The target is an HPr domain-containing protein from Eubacteriales, and the sequence used may be just one domain of it. The site considered here is largely helical, with a short strand and a loop alongside, and mixes aliphatic side chains with polar and charged ones.

Target sequence: MHKLKICFRQPEDITEFVDIVNQFEYDVDLKSGKNIVDAKSLLGVIAISKADGVELVIHSDECQELLDRLQSYARDRKIA

The binder starts as this antibody Fv: VH: QVQLQESGPGLVKPSETLSLTCTVSGSSIDIDFWHWVRQPPGKGLEGLGVIFGGIVLLYNSALMSRVTISKDNSKSQVSLKMSSLTAADTAVYYCARPQEHDAMDVWGQGTTVTVSS VL: DIQMTQSPSSLSASLGDRVTISCSASQGMYLMLNWYQQKPDGTVKLLIYYRSNRASGVPSRFSGSGSGTDYTLTISSLQPEDIATYYCQQINISSITFGGGTKLEIK

A model of the two together, with the target as the first chain:
């Protein structure tokens, strides 16, 4: 299980994010406090993006490709 | 086995505030998305908004200032309030929810609201 | 906001006919598009979710297709119980909107 704090900086980030996550078979969740949504659900991601402090939870040990593709959404990503 | 039942006043006057409730049985309302949709006579379906936990999304920008969606977990109720009613707000109002997808799988039977003097 | 244009607005067809209903979005990419059936008594039922997946219990004569901004619901062989109004619905970041509906009647 891997976790990553994320933020969406532009509206199109959400649709792109959901499309990426849907390319992987394993479960991926977004979490903010008590709220948990399926990261493969566009409506769920839209709803939770309104809250503060969104954390991605990947339910797989073999998820490096997904982690690499999602780094642009990392809250504290390094500036390239 | 999830069942949704809308209830409301039937007839209301212009400029008043509409209050509707959706009573939910067979499921906890805290963990799901609860939608409000309406249908004016002879017209199509119009989405109003959704509530999930403490998060509300309003679908129609023209209605945003007039619509409030809330929930009461202890009563298993989701509520819609709409202020400043006009005749254009006459419609059948539905609540609906997804089951395993974003789509609205389960619908209530609807409640008719007429806005008239 | 994304506007959904549904055509035709009404349609008469014979039993056994192949029926096609179109839904076009004013803009958008990665649209999550659903189709609903509303019976004359007002009962609403999900038919298709995420463009092409049939909902549980929906007969195989119903199929959805499309991508980008253009989507189609097809009934391969019209049955008497298919008398209804059909709505497309899109979900995106900014809005959730229904098409105007297509009223289907049997000749």
């Amino acid at each position: 299980m891997h976790k990553l704090k994320i933020c969406f900086r532009q509206p199109e980030d959400i649709t792109e994010f959901v499309d990426i996550v849907n390319q992987f078979e394993y479960d991926v969740d977004l979490k903010s406090g008590k709220n948990i949504v399926d990261a493969k659900s566009l409506l769920g991601v839209i709803a939770i993006s309104k809250a503060d402090g969104v954390e991605l939870v990947i339910h797989s040990d073999e998820c490096q490709e997904l982690l690499d593709r999602l780094q642009s959404y990392a809250r504290d990503r390094k500036i390239a | 086995q999830v069942q949704l039942q809308e209830s409301g006043p039937g007839l209301v006057k212009p400029s008043e505030t509409l209050s509707l409730t959706c009573t939910v049985s067979g499921s906890s309302i805290d963990i799901d998305f609860w939608h409000w949709v309406r249908q004016p006579p002879g017209k199509g379906l119009e989405g109003l908004g959704v509530i999930f936990g403490g998060i509300v999304l309003l679908y129609n920008s023209a209605l945003m200032s007039r619509v409030t969606i809330s929930k009461d977990n202890s009563k298993s109720q989701v509520s819609l309030k709409m202020s400043s009613l006009t005749a254009a707000d006459t419609a059948v109002y539905y609540c609906a929810r997804p089951q395993e997808h974003d789509a609205m799988d389960v619908w209530g039977q609807g409640t008719t609201v007429t806005v008239s003097s | 906001d994304i506007q959904m244009t549904q055509s035709p607005s009404s349609l008469s067809a014979s039993l056994g006919d192949r029926v096609t209903i179109s839904c076009s979005a004013s803009q958008g990419m990665y649209l999550m598009l659903n189709w609903y059936q509303q019976k004359p008594d007002g009962t609403v039922k999900l038919l298709i979710y995420y463009r092409s997946n049939r909902a549980s219990g929906v007969p195989s004569r119903f199929s959805g297709s499309g991508s980008g901004t253009d989507y189609t619901l097809t009934i391969s062989s019209l049955q008497p119980e298919d008398i209804a109004t059909y709505y497309c619905q899109q979900i995106n970041i900014s809005s959730i909107t229904f098409g105007g509906g297509t009223k289907l009647e049997i000749k």

All structures and binding effects described here are computational predictions, with no experimental measurement behind them. Binder residues are marked HC for the heavy chain or LC for the light chain, and target residues carry no prefix. Numbering runs sequentially along each chain. Each candidate is made from the best design so far, the incumbent, and compared with it.

## Candidate 1: HC 55, LC 32 and 91

HC I55L in CDR-H2 accompanies LC M32D in CDR-L1 and LC I91L in CDR-L3. The starting design has no reliable placement on the target, so its contacts are unknown. The candidate scores about level with it and is no more clearly placed.

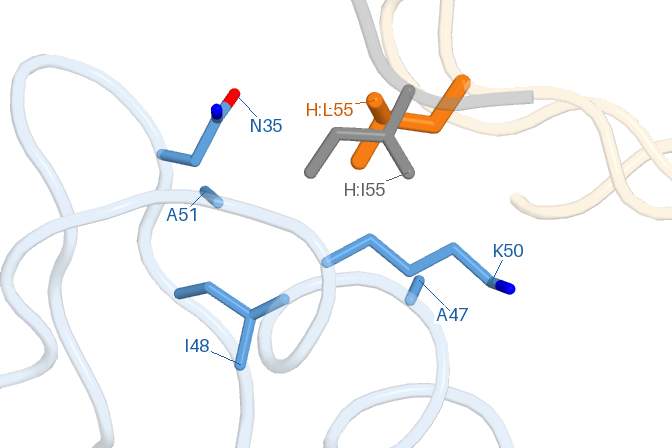
HC I55L is shown near target N35, A47 and K50, with the old side chain gray, the new one orange and target residues blue. In every panel, a dashed line is a polar contact in that particular model; the text follows the consensus of the predictions, so the two can differ.

## Candidate 2: LC 91

LC I91P puts a backbone-constraining proline into CDR-L3. The prediction is essentially unchanged, and the binding geometry remains uncertain.

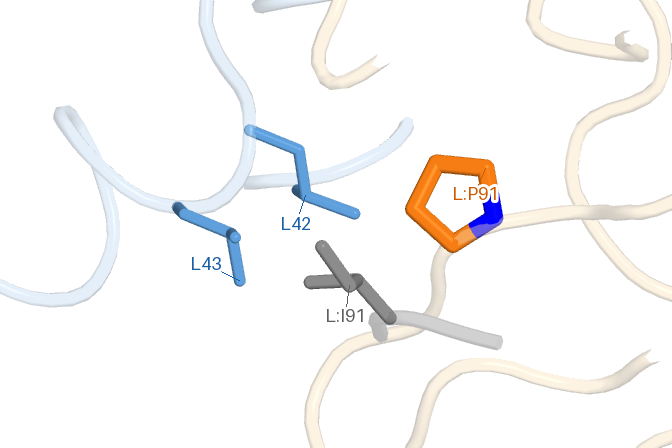
LC I91P is shown with target L42 and L43.

## Candidate 3: HC 52, 54 and 102

HC F52Y and HC G54L add a hydroxyl and aliphatic bulk to CDR-H2, while HC D102E lengthens an acid in CDR-H3. Together they are expected neither to help nor to hurt, and no contacts can be assigned.

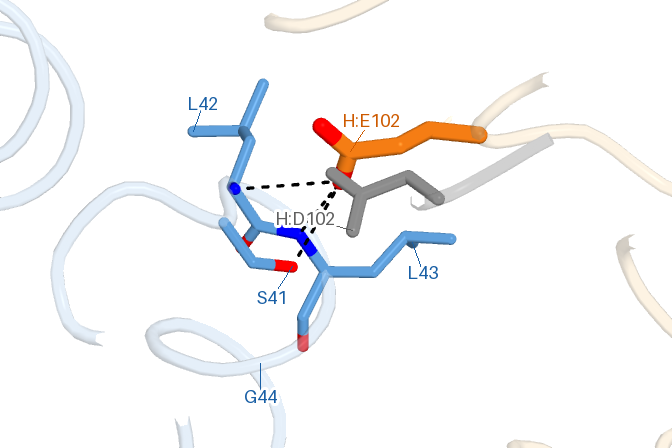
HC D102E appears beside target S41, L42, L43 and G44.

## Candidate 4: HC 50

HC V50F exchanges a small branched side chain in CDR-H2 for an aromatic ring. It comes out roughly even with the incumbent, still without a settled orientation.

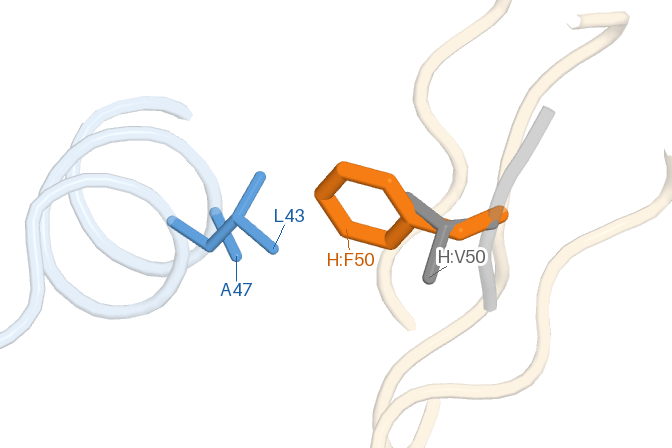
HC V50F is drawn with target L43 and A47.

## Candidate 5: HC 57

HC L57Y gives CDR-H2 a ring with a hydrogen-bonding hydroxyl. The prediction hardly moves, and the tyrosine has no identifiable partner.

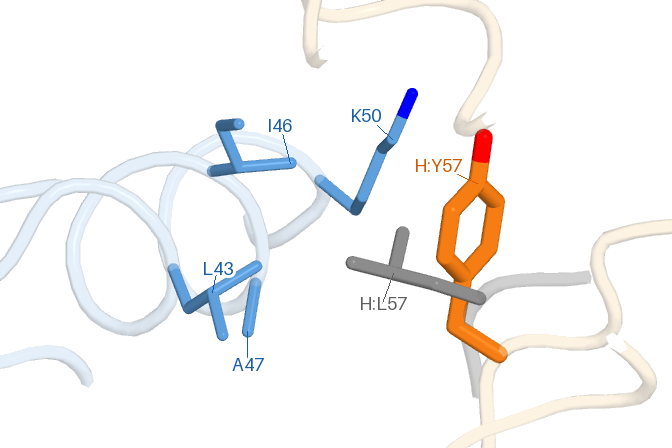
HC L57Y is shown near target L43, I46, A47 and K50.

## Candidate 6: LC 53

LC N53S shortens a polar side chain in CDR-L2. The candidate scores about the same as the incumbent. In its model the serine makes no lasting contact with the target, which may explain the indifference.

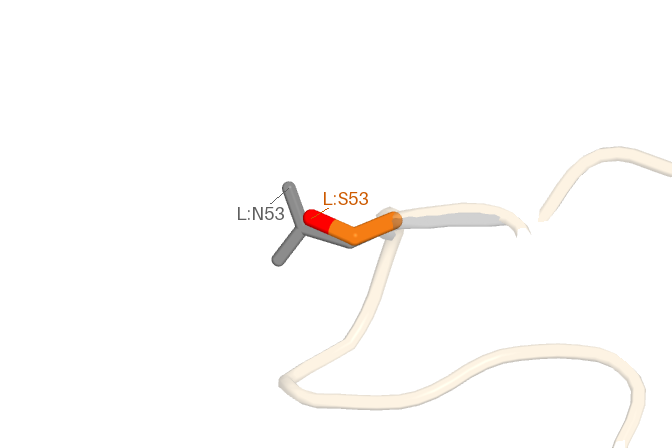
LC N53S is shown with the old binder laid onto the new pose and no target residue close enough to draw.

## Candidate 7: LC 93

LC I93L moves the branch point of a hydrophobic side chain in CDR-L3. It is expected to make little difference, and the placement stays unresolved.

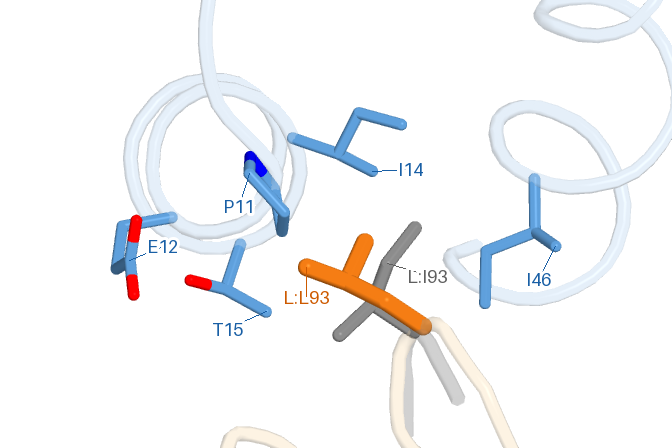
LC I93L appears with target P11, I14, T15 and I46.

## Candidate 8: HC 57 and 102, LC 30

HC L57Y returns with HC D102F, which trades an acid for a ring, and LC Y30L in CDR-L1. The set comes out behind in the prediction, so the starting design remains the incumbent. No dependable contacts explain this, although the neutrality of HC L57Y alone casts suspicion on the other two.

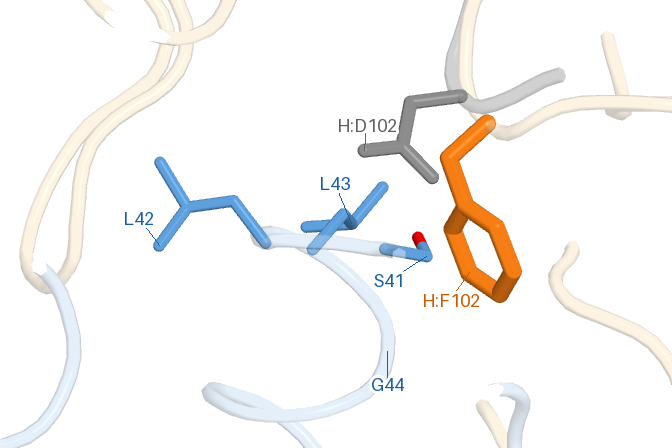
HC D102F is drawn beside target S41, L42, L43 and G44.

## Candidate 9: HC 56 and 98, LC 30

HC V56P adds a proline to CDR-H2, HC P98A removes one from CDR-H3, and LC Y30R brings a positive charge to CDR-L1. The old residues have no known partners. This candidate scores above the starting design and becomes the incumbent.

The complex now has a defined arrangement. LC R30 lies against D19 and forms a salt bridge with it, the backbone of HC P56 hydrogen-bonds to K50, and HC A98 has no persistent contact. Charge pairing and altered loop shapes plausibly help settle the binder, but their contributions cannot be separated.

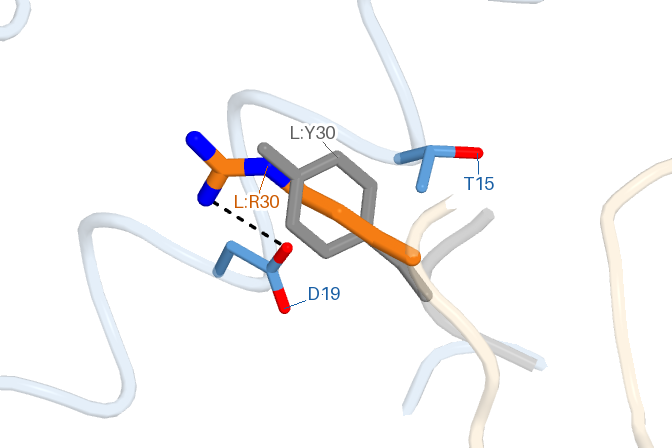
LC Y30R is shown with target T15 and D19.

## Candidate 10: HC 102, LC 50 and 92

The replacements are HC D102Q, LC Y50H and LC N92F. HC D102 nestles against S41, L42 and L43, hydrogen-bonding to S41 and to the backbone of both leucines. LC Y50, in CDR-L2, hydrogen-bonds to D19 and rests on N22, while LC N92, in CDR-L3, only grazes L42 and I46.

The candidate falls far behind in the prediction and loses its defined placement. A carboxylate is well suited to backbone amides at the start of a helix, so neutralizing HC D102 is a plausible cause, though either LC replacement could contribute.

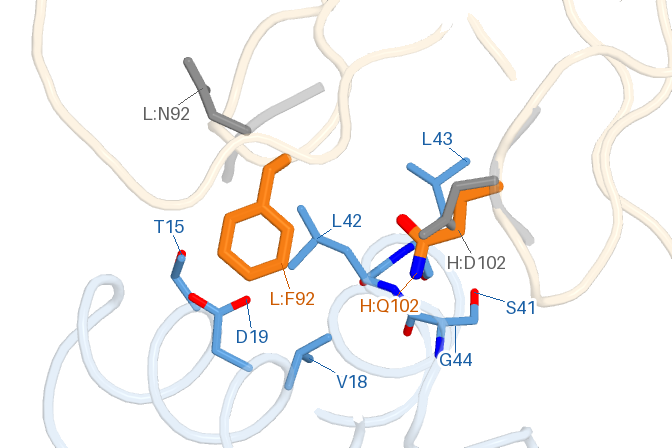
HC D102Q and LC N92F are laid onto the earlier design's pose, near target T15, V18, S41, L42 and L43.

## Candidate 11: HC 57 and 102, LC 30

HC L57F enlarges a leucine that contacts L43 and A47. HC D102G removes the carboxylate beside S41, and LC R30Q neutralizes the partner of D19. The combination is expected to hurt greatly, and no reliable arrangement survives. Removing polar anchors from both chains at once is a likely reason.

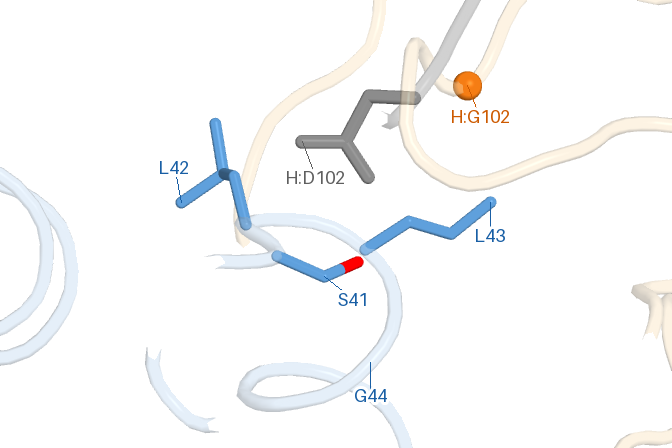
HC D102G appears with target S41, L42, L43 and G44.

## Candidate 12: LC 31, 32 and 92

LC L31F and LC M32F place adjacent rings in CDR-L1, alongside LC N92S. Beforehand, LC L31 has no regular partner, LC M32 meets V18 and L42, and LC N92 brushes L42 and I46. The candidate comes out ahead in the prediction, and all three replacements carry forward.

LC F31 now lies across D19 and N22, and LC F32 reaches T15 while keeping V18 and L42. LC R30 also gains contact with T15, whereas LC S92 remains peripheral. Broader coverage of the helix by the flat rings probably accounts for the gain, though no replacement is isolated.

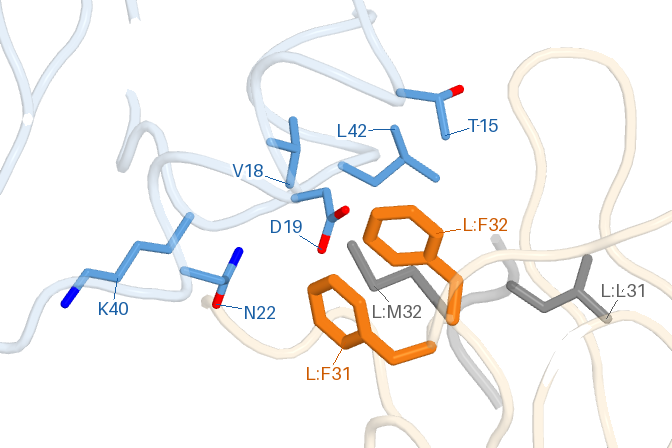
LC M32F and LC L31F are drawn with target T15, V18, D19, N22 and L42.

## Candidate 13: LC 30, 91 and 92

LC R30N shortens the residue that runs along T15 and E16 and pairs with D19. LC I91V trims a side chain touching L42 and L43, and LC S92W enlarges a peripheral one. The result scores far below the incumbent.

LC N30 scarcely reaches D19, LC V91 keeps both leucines, and LC W92 meets T15. The missing salt bridge is the most evident explanation, although the bulky tryptophan may have its own cost.

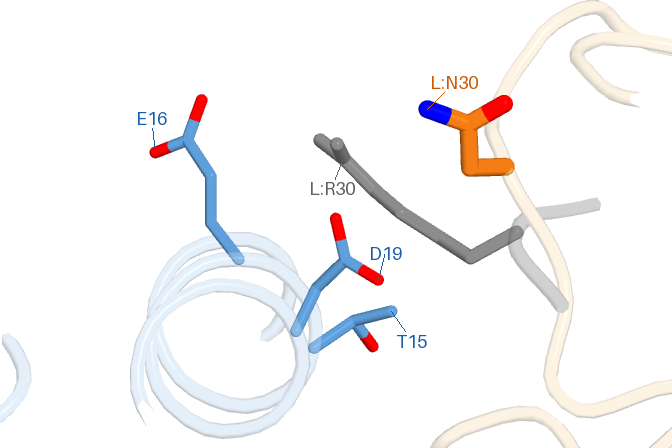
LC R30N is shown beside target T15, E16 and D19.

## Candidate 14: LC 32

LC F32I replaces the ring spanning T15, V18 and L42 with a branched aliphatic group. It is expected to hurt and is not kept. The isoleucine retains only L42, and neighbouring LC F31 loses D19 and N22. This single replacement suggests that hydrophobicity alone is insufficient: the ring seems both to supply reach and to position its neighbour.

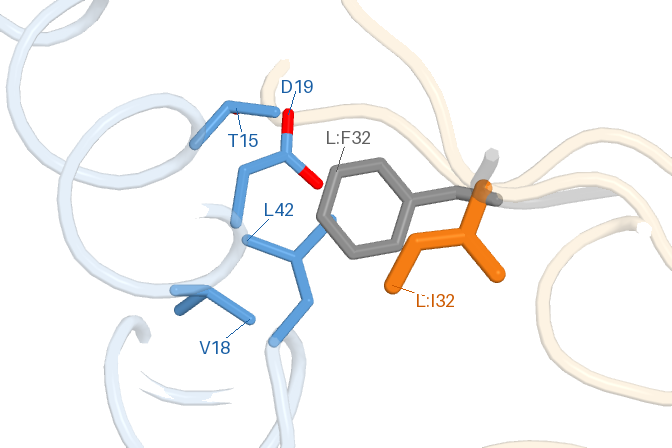
LC F32I appears with target T15, V18, D19 and L42.

## Candidate 15: HC 101

HC H101R puts a long, positive side chain in CDR-H3, where histidine makes no sustained contact. The candidate scores above the incumbent and takes its place.

The arginine forms a salt bridge with D38 and lies against K40, while HC E100 ceases to press on D38. Giving the target's acid an oppositely charged partner apparently outweighs any repulsion from K40.

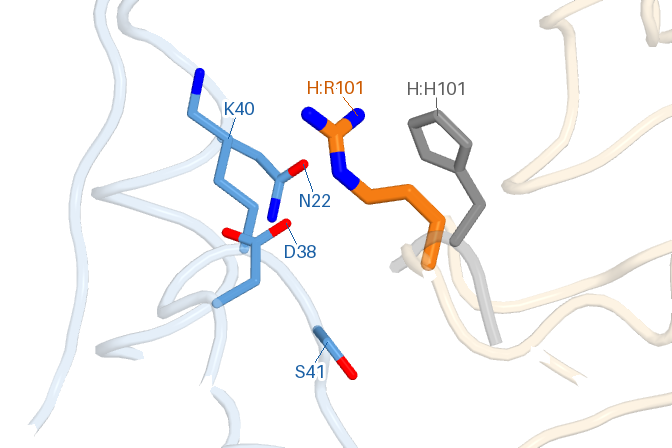
HC H101R is drawn with target N22, D38, K40 and S41.

## Candidate 16: HC 33, LC 32 and 50

HC F33P in CDR-H1 joins LC F32Q and LC Y50W. In the incumbent, HC F33 covers L43 and G44, LC F32 spans T15, V18 and L42, and LC Y50 now hydrogen-bonds to the backbone of K40 and L42. The candidate comes out far behind in the prediction.

HC P33 disengages, LC Q32 only skims L42, and LC W50 rests on N22 without those hydrogen bonds. HC R101 loses D38 and K40, and HC L57 loses A47. New contacts from HC F52 to G44 and from HC I55 to N35 and A47 suggest a shifted interface that fails to repay these losses.

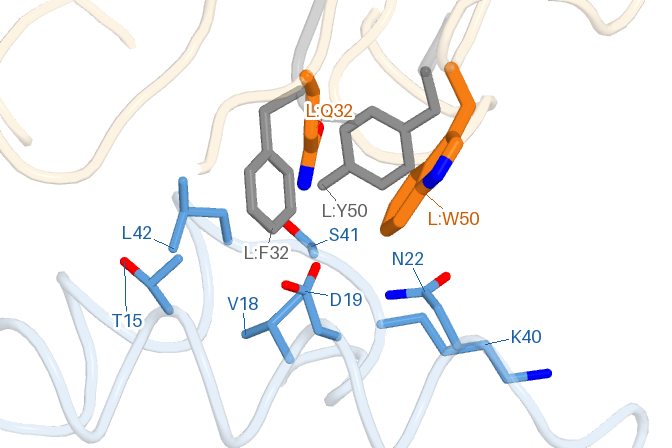
LC Y50W and LC F32Q are shown with target T15, V18, N22, K40 and L42.

## Candidate 17: HC 33, 35 and 50

HC F33Y, HC H35Y and HC V50E all alter the surroundings of L43, which HC F33 contacts closely and the other two lightly. The set is expected to hurt severely, and the binder's placement becomes uncertain. Added bulk and charge probably suit this leucine poorly, but no reliable contacts confirm that reading.

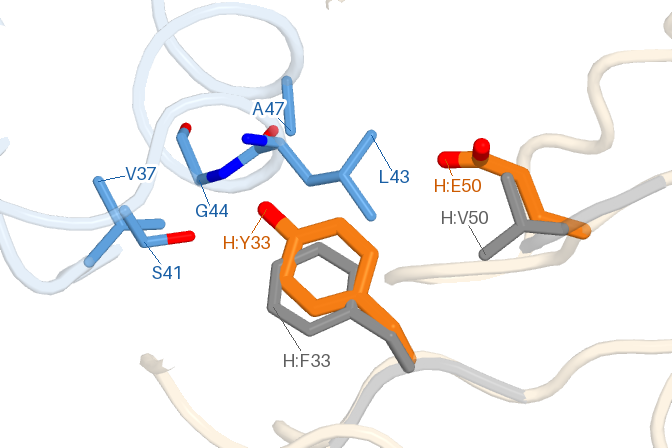
HC F33Y and HC V50E are laid onto the earlier design's pose, near target V37, L43, G44 and A47.

## Candidate 18: HC 57 and 58, LC 31

HC L57G removes a side chain resting on A47, HC L58I reshapes one at the edge of L43, and LC F31N replaces the ring over D19 and N22. This candidate scores far below the incumbent.

HC G57 loses contact, HC I58 stays marginal and LC N31 just grazes D19, while LC Y50 gives up its hydrogen bonds to the target backbone. HC I55 gains A47, LC F32 gains D19, and LC R30 forms a salt bridge with E16. These additions apparently cannot offset the lost packing and hydrogen bonds.

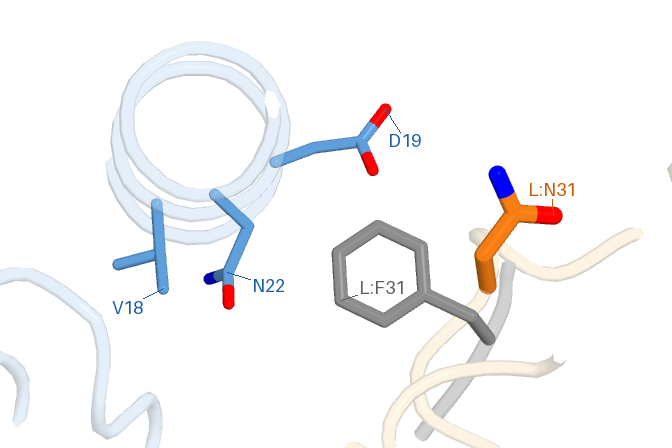
LC F31N appears beside target V18, D19 and N22.

## The design and its interface

The best design overall is candidate 15, which carries HC V56P, HC P98A, HC H101R, LC Y30R, LC L31F, LC M32F and LC N92S. It comes out far ahead of the start in the prediction, with a confidently modelled interface.

Final sequence: VH: QVQLQESGPGLVKPSETLSLTCTVSGSSIDIDFWHWVRQPPGKGLEGLGVIFGGIPLLYNSALMSRVTISKDNSKSQVSLKMSSLTAADTAVYYCARAQERDAMDVWGQGTTVTVSS VL: DIQMTQSPSSLSASLGDRVTISCSASQGMRFFLNWYQQKPDGTVKLLIYYRSNRASGVPSRFSGSGSGTDYTLTISSLQPEDIATYYCQQISISSITFGGGTKLEIK

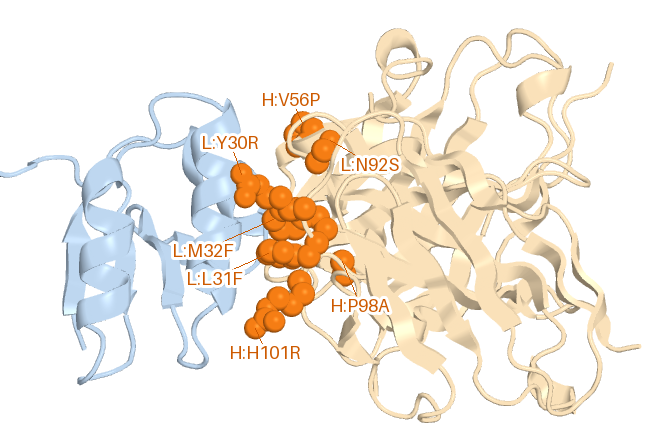
The whole final complex shows the target in pale blue, the binder in pale orange and the side chains that differ from the start as orange spheres.

The predictions favor a hydrophobic centre with matched charges around it. HC F33, LC I91 and LC I96 gather around L43. HC F52 covers V37 and shares A47 with HC L57, while LC I93 meets P11, I14 and I46. Aromatic rings at LC 31 and LC 32 suit the helix face from T15 to N22, with direct support for phenylalanine over isoleucine at LC 32.

Among polar groups, the predictions favor arginine at HC 101 opposite D38, a gain seen in isolation, and at LC 30 opposite D19, inferred from combined replacements. They also support keeping aspartate at HC 102 and tyrosine at LC 50 for hydrogen bonds along the stretch from K40 to L43, and the backbone contact from HC P56 to K50.

They disfavor combinations that neutralize HC D102 or LC R30, shrink the CDR-L1 rings, or crowd L43 with polar bulk and charge. New contacts gained at the expense of these anchors are not expected to make up for them.